# Nanobody mutations against holo-[acyl-carrier-protein] synthase

The target is holo-[acyl-carrier-protein] synthase: MITGIGIDITELDRVEKHVDDDVFIRRVLTPEERECFSSLSRKRKVEFLAGRFSAKEAYAKARGTGIGADVSFQDVTVLNDPEGRPFLKKTDIQNERVHLSITHTDRSAAAFCVIESLSC

The starting nanobody, numbered sequentially along its chain: EVQLVESGGGLVQPGRSLTLSCAASGFTVSTMVMTWYRQAPGKQRELVAFIFKRGTHYADSVKGRFTISRDNAKNSIYLQMNSLRPEDTALYYCAARPFTPVPGPRITQYWGQGTQVTVSS

Structure prediction before any mutation:
């Protein structure tokens, strides 16, 4: 059963000014995400950072809270599978499934999040 | 020249453990997305686990039983398989590809020849 849906759009131009801003990067990206980020070209860094920002905002919206005291950027790690598909890293989520999609144009990144309860 | 060589497969009884190894040459494993796939006879190849940097991921069917790891000094990855079941019987492949942050056109993926794991009484 779907329990939440969220969408977010972020302008790449607004993110590009932060791509060398370590304070912003450390606030938005978890340590594991920063390892992935550091391996990218500048163009891919802007896309990655904007995509992760949007994905985490979309997730927080799907939870019904937004980013804040209940869900922080550091609470969410978004990785890519070998084909580049995004997913939420989970170690102990037992009865939920989170679905993510991230896309971008030359000017924007967007993310869509669906939370599904696996309980009967 | 890129090479991936799997080893450690064999015949084991249900409930037992096995460790697979994949030795890489021609690239550094720490710079790539390293993946274990498996393919049972008559079935499609499926992802088992992958590792990139310190991040790991597992298929739902193997979570809690299998562990992927990397040894940078030996330029190798491993798959520790515990509590093996007959449905884990398959040819296990090691694969490598560059990290990609978005879905897109296929990027060249390097494959090993595979190592057979058979779980039966």
């Amino acid at each position: 059963m779907i329990t939440g849906i969220g969408i977010d759009i972020t302008e790449l131009d607004r993110v590009e000014k932060h791509v060398d801003d370590d304070v912003f990067i450390r606030r938005v990206l978890t340590p594991e995400e920063r390892e992935c980020f550091s391996s990218l070209s500048r163009k891919r860094k802007v896309e990655f950072l904007a995509g992760r920002f949007s994905a985490k905002e979309a997730y927080a919206k799907a939870r019904g809270t937004g980013i804040g005291a209940d869900v922080s950027f550091q609470d969410v790690t978004v990785l890519n599978d070998p084909e580049g598909r995004p997913f939420l890293k989970k170690t102990d989520i037992q009865n939920e499934r989170v679905h993510l999609s991230i896309t971008h144009t030359d000017r924007s990144a967007a993310a869509f999040c669906v939370i599904e309860s696996l309980s009967c | 020249e890129v090479q991936l060589v799997e080893s450690g497969g064999g015949l084991v009884q249900p409930g037992r453990s096995l460790t697979l190894s994949c030795a890489a040459s021609g690239f550094t494993v720490s710079t790539m997305v390293m993946t274990w796939y498996r393919q049972a006879p008559g079935k499609q190849r499926e992802l088992v686990a992958f590792i990139f940097k310190r991040g790991t991921h597992y298929a739902d069917s193997v979570k809690g039983r299998f562990t992927i790891s990397r040894d940078n000094a030996k330029n190798s990855i491993y798959l520790q398989m515990n509590s093996l079941r007959p449905e884990d019987t398959a040819l296990y492949y090691c694969a490598a590809r560059p990290f990609t942050p978005v879905p897109g056109p296929r990027i060249t993926q390097y494959w090993g020849q595979g190592t057979q794991v058979t779980v039966s009484s």

Every structure and every effect on binding here is a computational prediction, not a measurement.

## Round 1: K53G

K53, in the binder's CDR2, rests against target E35. Putting glycine here should weaken binding relative to the starting design, our first baseline. The variant has no reliable pose, so lost packing and a looser loop are only possible explanations.

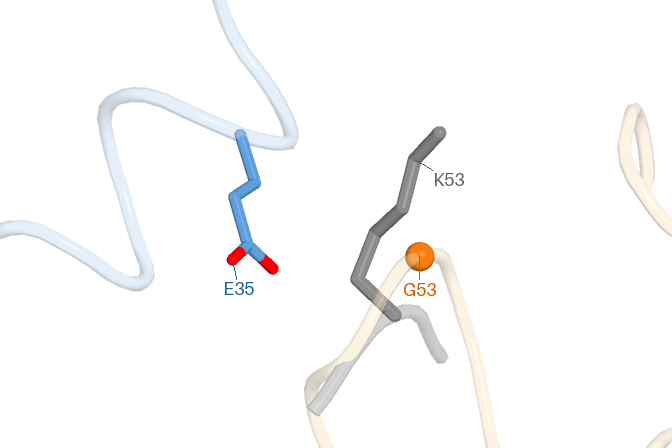
K53G beside target E35, with the old side chain gray, the new one orange and the target blue. Here and below, any dashes link polar atoms that lie close in one sampled model; the description keeps to bonds found in a majority of the models.

## Round 2: K53Y

The same lysine beside target E35 now becomes tyrosine. Predicted affinity is lower than the baseline's. The binder's placement is again uncertain, but bulk alone seems no substitute for a flexible, positive side chain near a glutamate.

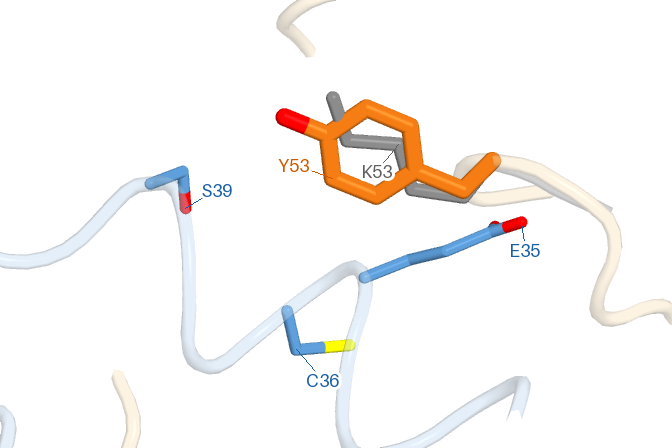
K53Y with target E35, C36 and S39.

## Round 3: V102A

V102 in CDR3 only grazes target R44, N80, E83, G84 and H104. With alanine, modelled binding moves neither up nor down, and valine stays. Alanine still brushes target N80, E83 and G84, suggesting that valine's extra methyl groups contribute little.

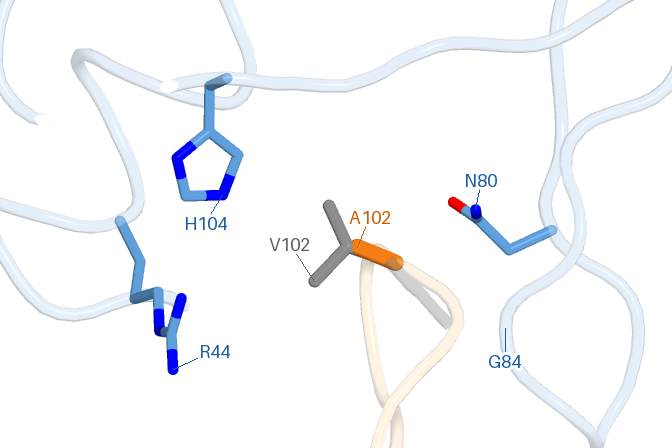
V102A among target R44, N80, G84 and H104.

## Round 4: R97Y

R97 in CDR3 hydrogen-bonds to the backbone of target P82 and lies against P82 and E83. The predicted outcome of tyrosine is a loss. No trustworthy pose emerges, though a rigid ring may fit poorly here.

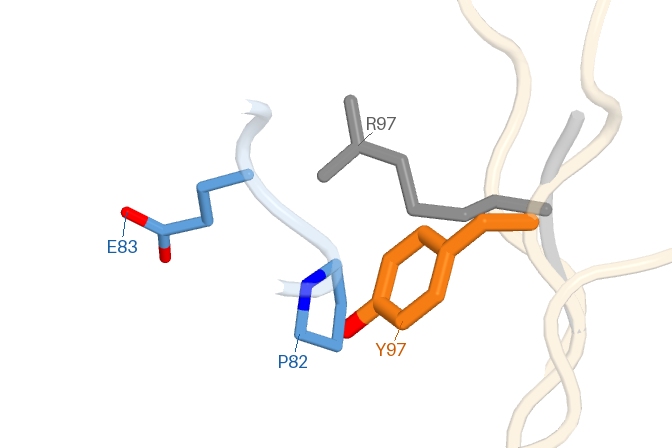
R97Y laid onto the earlier design's pose, beside target P82 and E83.

## Round 5: F50S

F50 in CDR2 covers target N80, D81, P82 and F87. Serine is expected to reduce binding. The model cannot place this variant with confidence, but a small polar group would presumably leave the target's proline and phenylalanine rings uncovered.

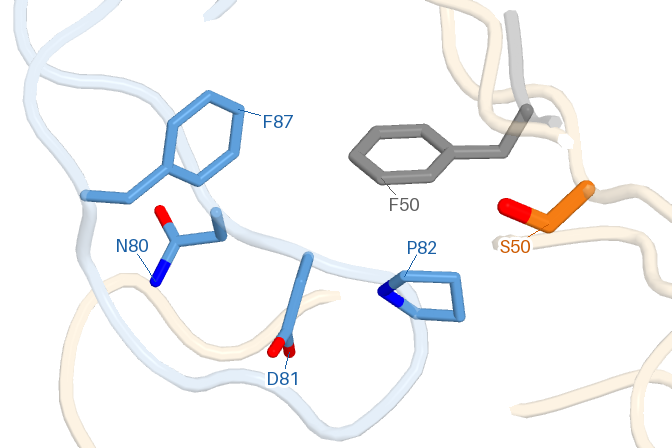
F50S facing target N80, D81, P82 and F87.

## Round 6: P101G

P101 in CDR3 leans on target L40, and its backbone hydrogen-bonds to target N80. Glycine should leave binding about the same, so proline stays. G101 only skims target L40, F48, R52 and N80, while binder Y37 gains a hydrogen bond to target E83 that may compensate.

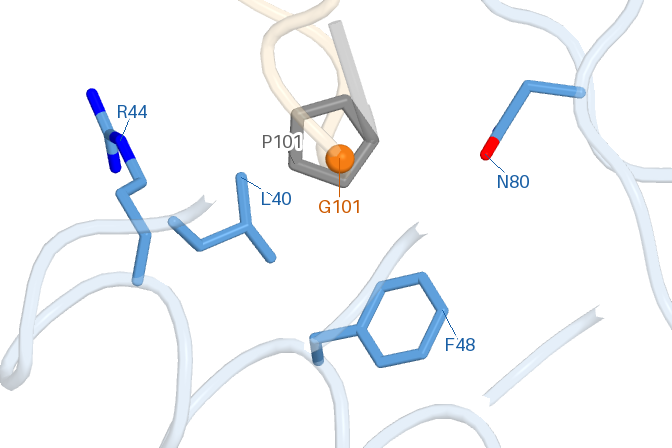
P101G with target L40, R44, F48 and N80.

## Round 7: R97V

Valine replaces the binder arginine that contacts target P82 and E83. Computed affinity falls below the baseline's. Without a dependable pose, we can only guess that a β-branched side chain suits this position poorly.

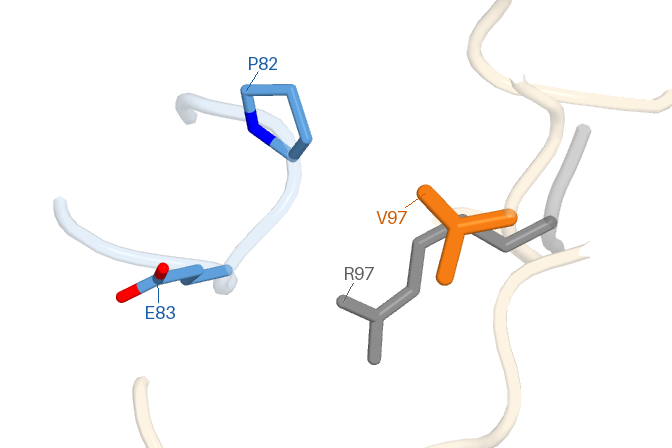
R97V beside target P82 and E83.

## Round 8: F50M

Methionine replaces the binder ring spanning target N80, D81, P82 and F87. Per the model, binding moves downward. The pose is unresolved, but together with F50S this suggests that the site needs a flat aromatic face as well as hydrophobicity.

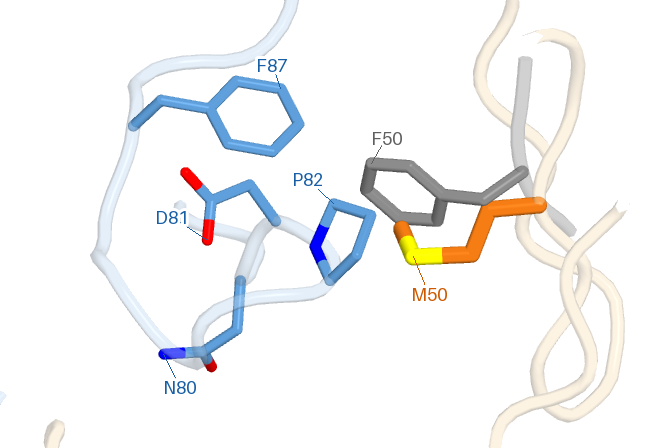
F50M facing target N80, D81, P82 and F87.

## Round 9: T100L

T100 in CDR3 makes only glancing contact with target N80, E83 and G84. Leucine brings a predicted improvement and enters the baseline. It settles against target E83, probably because its longer side chain can reach the glutamate's aliphatic stem.

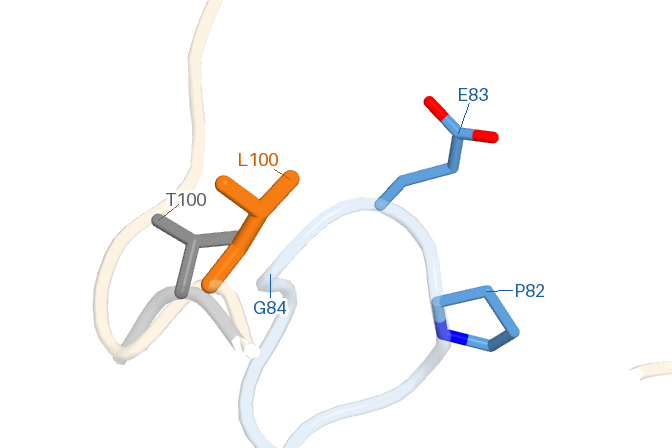
T100L along target P82, E83 and G84.

## Round 10: G55V

G55 in CDR2 makes a backbone hydrogen bond to target E32. Valine boosts modelled binding and is carried forward. It nestles against target E32, E35 and L79. Binder K53 gains hydrogen bonds to target S38 and the E35 backbone, while binder R54 loses its backbone bond to E35. The added packing and rearranged bonds may both contribute.

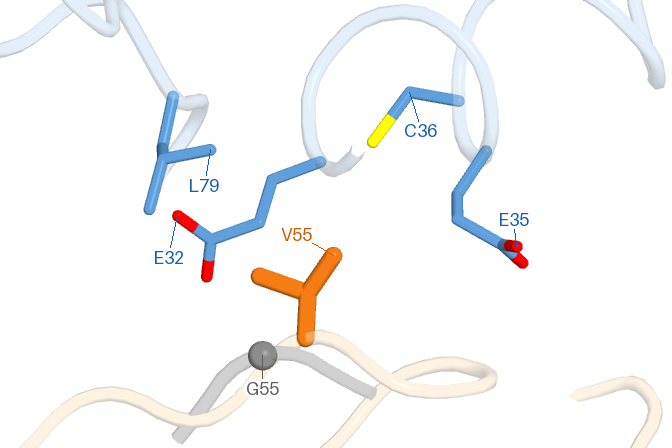
G55V among target E32, E35, C36 and L79.

## Round 11: R97Y

In the T100L/G55V baseline, R97 retains its hydrogen bond and packing with target P82 and forms a salt bridge to target E83. Introducing tyrosine should make binding weaker. The ring touches P82 but makes neither polar interaction. Binder V33 and T35 also lose their packing with P82, and binder F50 with target D81, suggesting that the ring disturbs its neighbours.

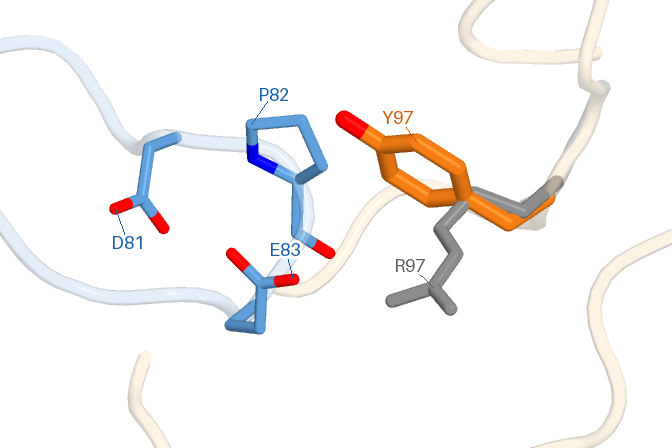
R97Y with target D81, P82 and E83.

## Round 12: L100N

Binder L100, resting on target E83, becomes the similarly sized but polar asparagine. Predicted affinity is lower. N100 merely brushes target G84, and binder F99 loses its packing against target N80. Lost packing apparently outweighs two gains: a salt bridge from binder D60 to target K90, and contact between binder P101 and target F48.

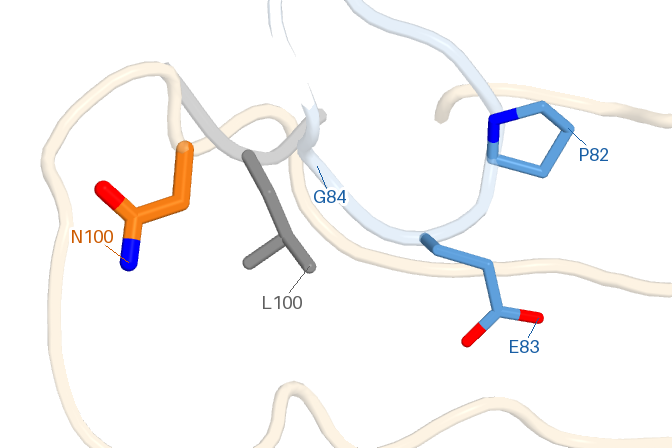
L100N along target P82, E83 and G84.

## Round 13: P103S

P103 in CDR3 sits against target G84 and R85. With serine, computed binding drops below the baseline. S103 only grazes target G84 and P86. Elsewhere, binder R97 gains packing with target E83, while binder K53 loses it with target E35. Proline probably supplies both contact surface and loop stiffness.

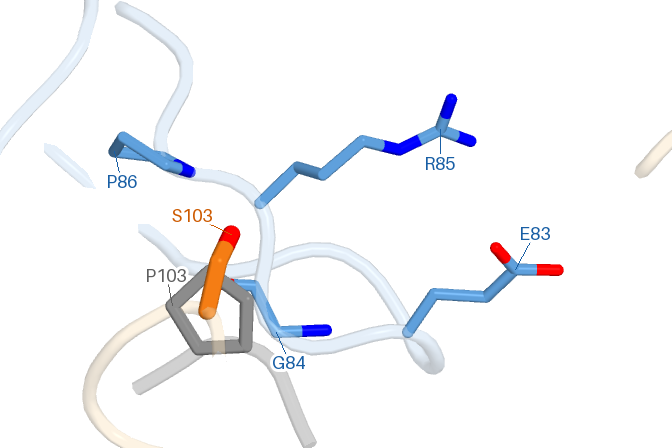
P103S beside target E83, G84, R85 and P86.

## Round 14: V102Y

Binder V102 still lies at the fringe of target R44, N80, E83, G84 and H104. The predicted result of tyrosine is a gain, and it joins the baseline. Y102 lies against target R44 and hydrogen-bonds to it, while binder P103 picks up target P86. The ring seems to span a gap that valine and alanine cannot.

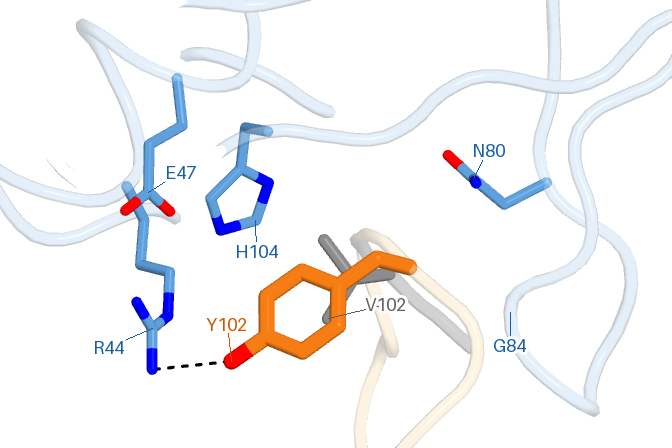
V102Y among target R44, E47, N80, G84 and H104.

## Round 15: R97S

Binder R97 still holds target P82 and forms its salt bridge to E83. Serine leaves predicted binding essentially unaltered, and arginine stays. S97 scarcely reaches P82, so the contacts do not explain this tolerance. Perhaps serine avoids steric costs that tyrosine and valine incur, or this baseline depends less on arginine.

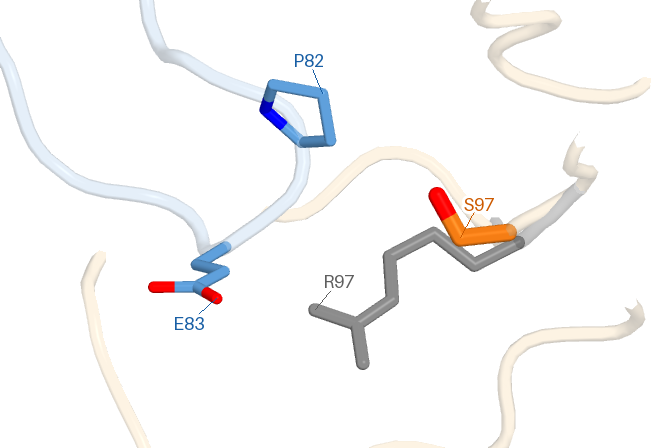
R97S beside target P82 and E83.

## Round 16: Y102F

This mutation removes the hydroxyl from binder Y102, which touches and hydrogen-bonds to target R44. Binding should be about the same, and tyrosine is retained. Phenylalanine contacts target R44, E47 and H104 without the hydrogen bond, implying that the ring provides most of the benefit.

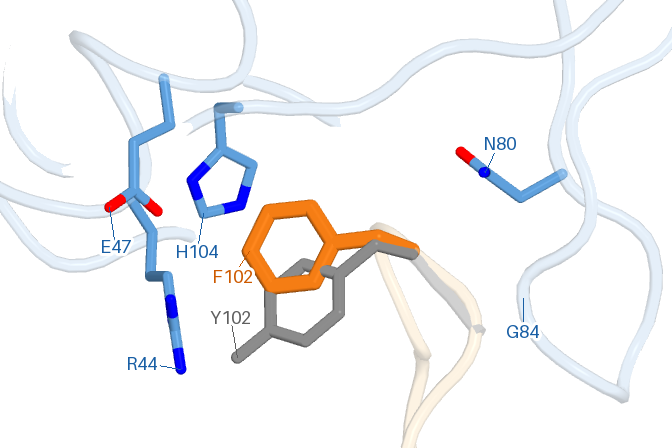
Y102F among target R44, E47, N80, G84 and H104.

## Round 17: V33T

V33 in CDR1 has only marginal contact with target P82 in this baseline. The threonine variant has higher predicted affinity and is carried forward. Threonine has nearly the same shape and touches P82 just as lightly, so the contacts offer no explanation.

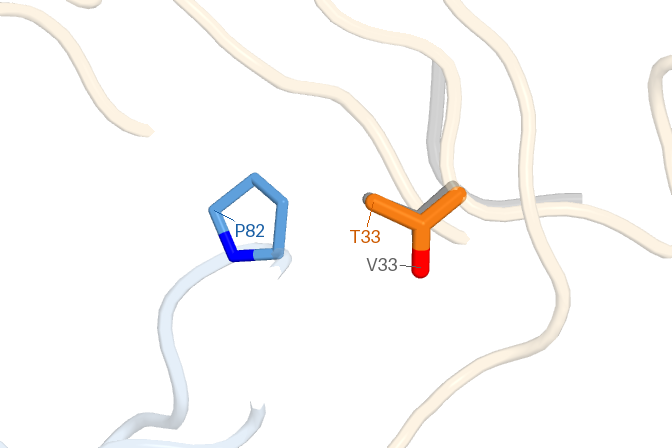
V33T near target P82.

## Round 18: L100P

Proline replaces the binder leucine lying against target E83. Modelled binding falls far below the baseline. P100 contacts target P82, E83 and G84, so a lack of contact is unlikely to be the cause. More plausibly, proline's restricted backbone and missing amide hydrogen strain CDR3, especially directly before P101.

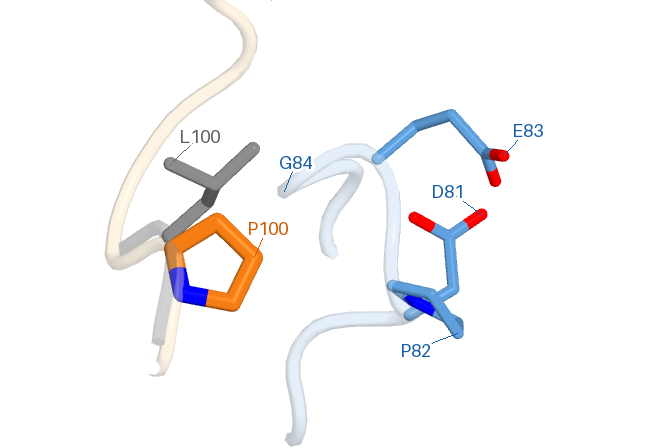
L100P along target D81, P82, E83 and G84.

## The final design: V33T/G55V/T100L/V102Y

The best design of the series, predicted to bind far better than the start: EVQLVESGGGLVQPGRSLTLSCAASGFTVSTMTMTWYRQAPGKQRELVAFIFKRVTHYADSVKGRFTISRDNAKNSIYLQMNSLRPEDTALYYCAARPFLPYPGPRITQYWGQGTQVTVSS

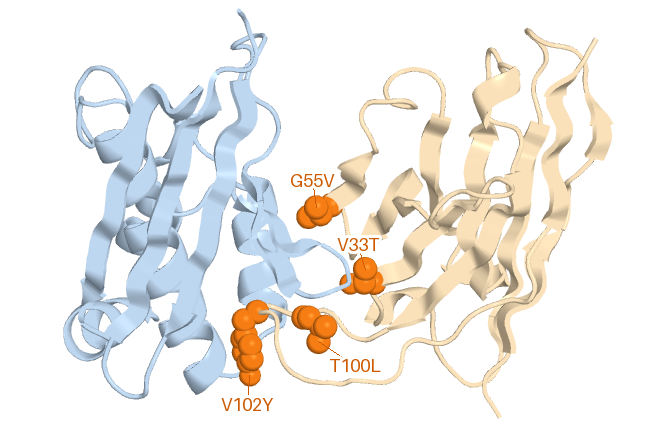
The final complex, with the target pale blue, the binder pale orange and the side chains that differ from the start as orange spheres.

## What the target wants from a binder

The predictions favor a binder that surrounds the target loop at P82 and E83. Binder T35, L47, F50 and R97 gather around the proline, L100 covers the glutamate, and F50 and H57 meet target F87. Position 50 prefers phenylalanine to serine or methionine. Position 100 favors nonpolar leucine over threonine or asparagine, and proline there is the clearest thing to avoid. Arginine suits position 97, although serine matches it in a later baseline; tyrosine and valine are disfavored where tried.

Further along CDR3, the predictions favor an aromatic ring at 102 against target R44, with or without a hydroxyl, and proline over serine at 103. Binder F99 and P101 contact target L40 and N80, though 101 tolerates glycine in the starting design.

Against the target helix carrying E32 and E35, the preferred CDR2 has lysine at 53, avoiding glycine and tyrosine, and a compact hydrophobic valine at 55. In CDR1, threonine is favored over valine at 33, for reasons the modelled contacts leave open.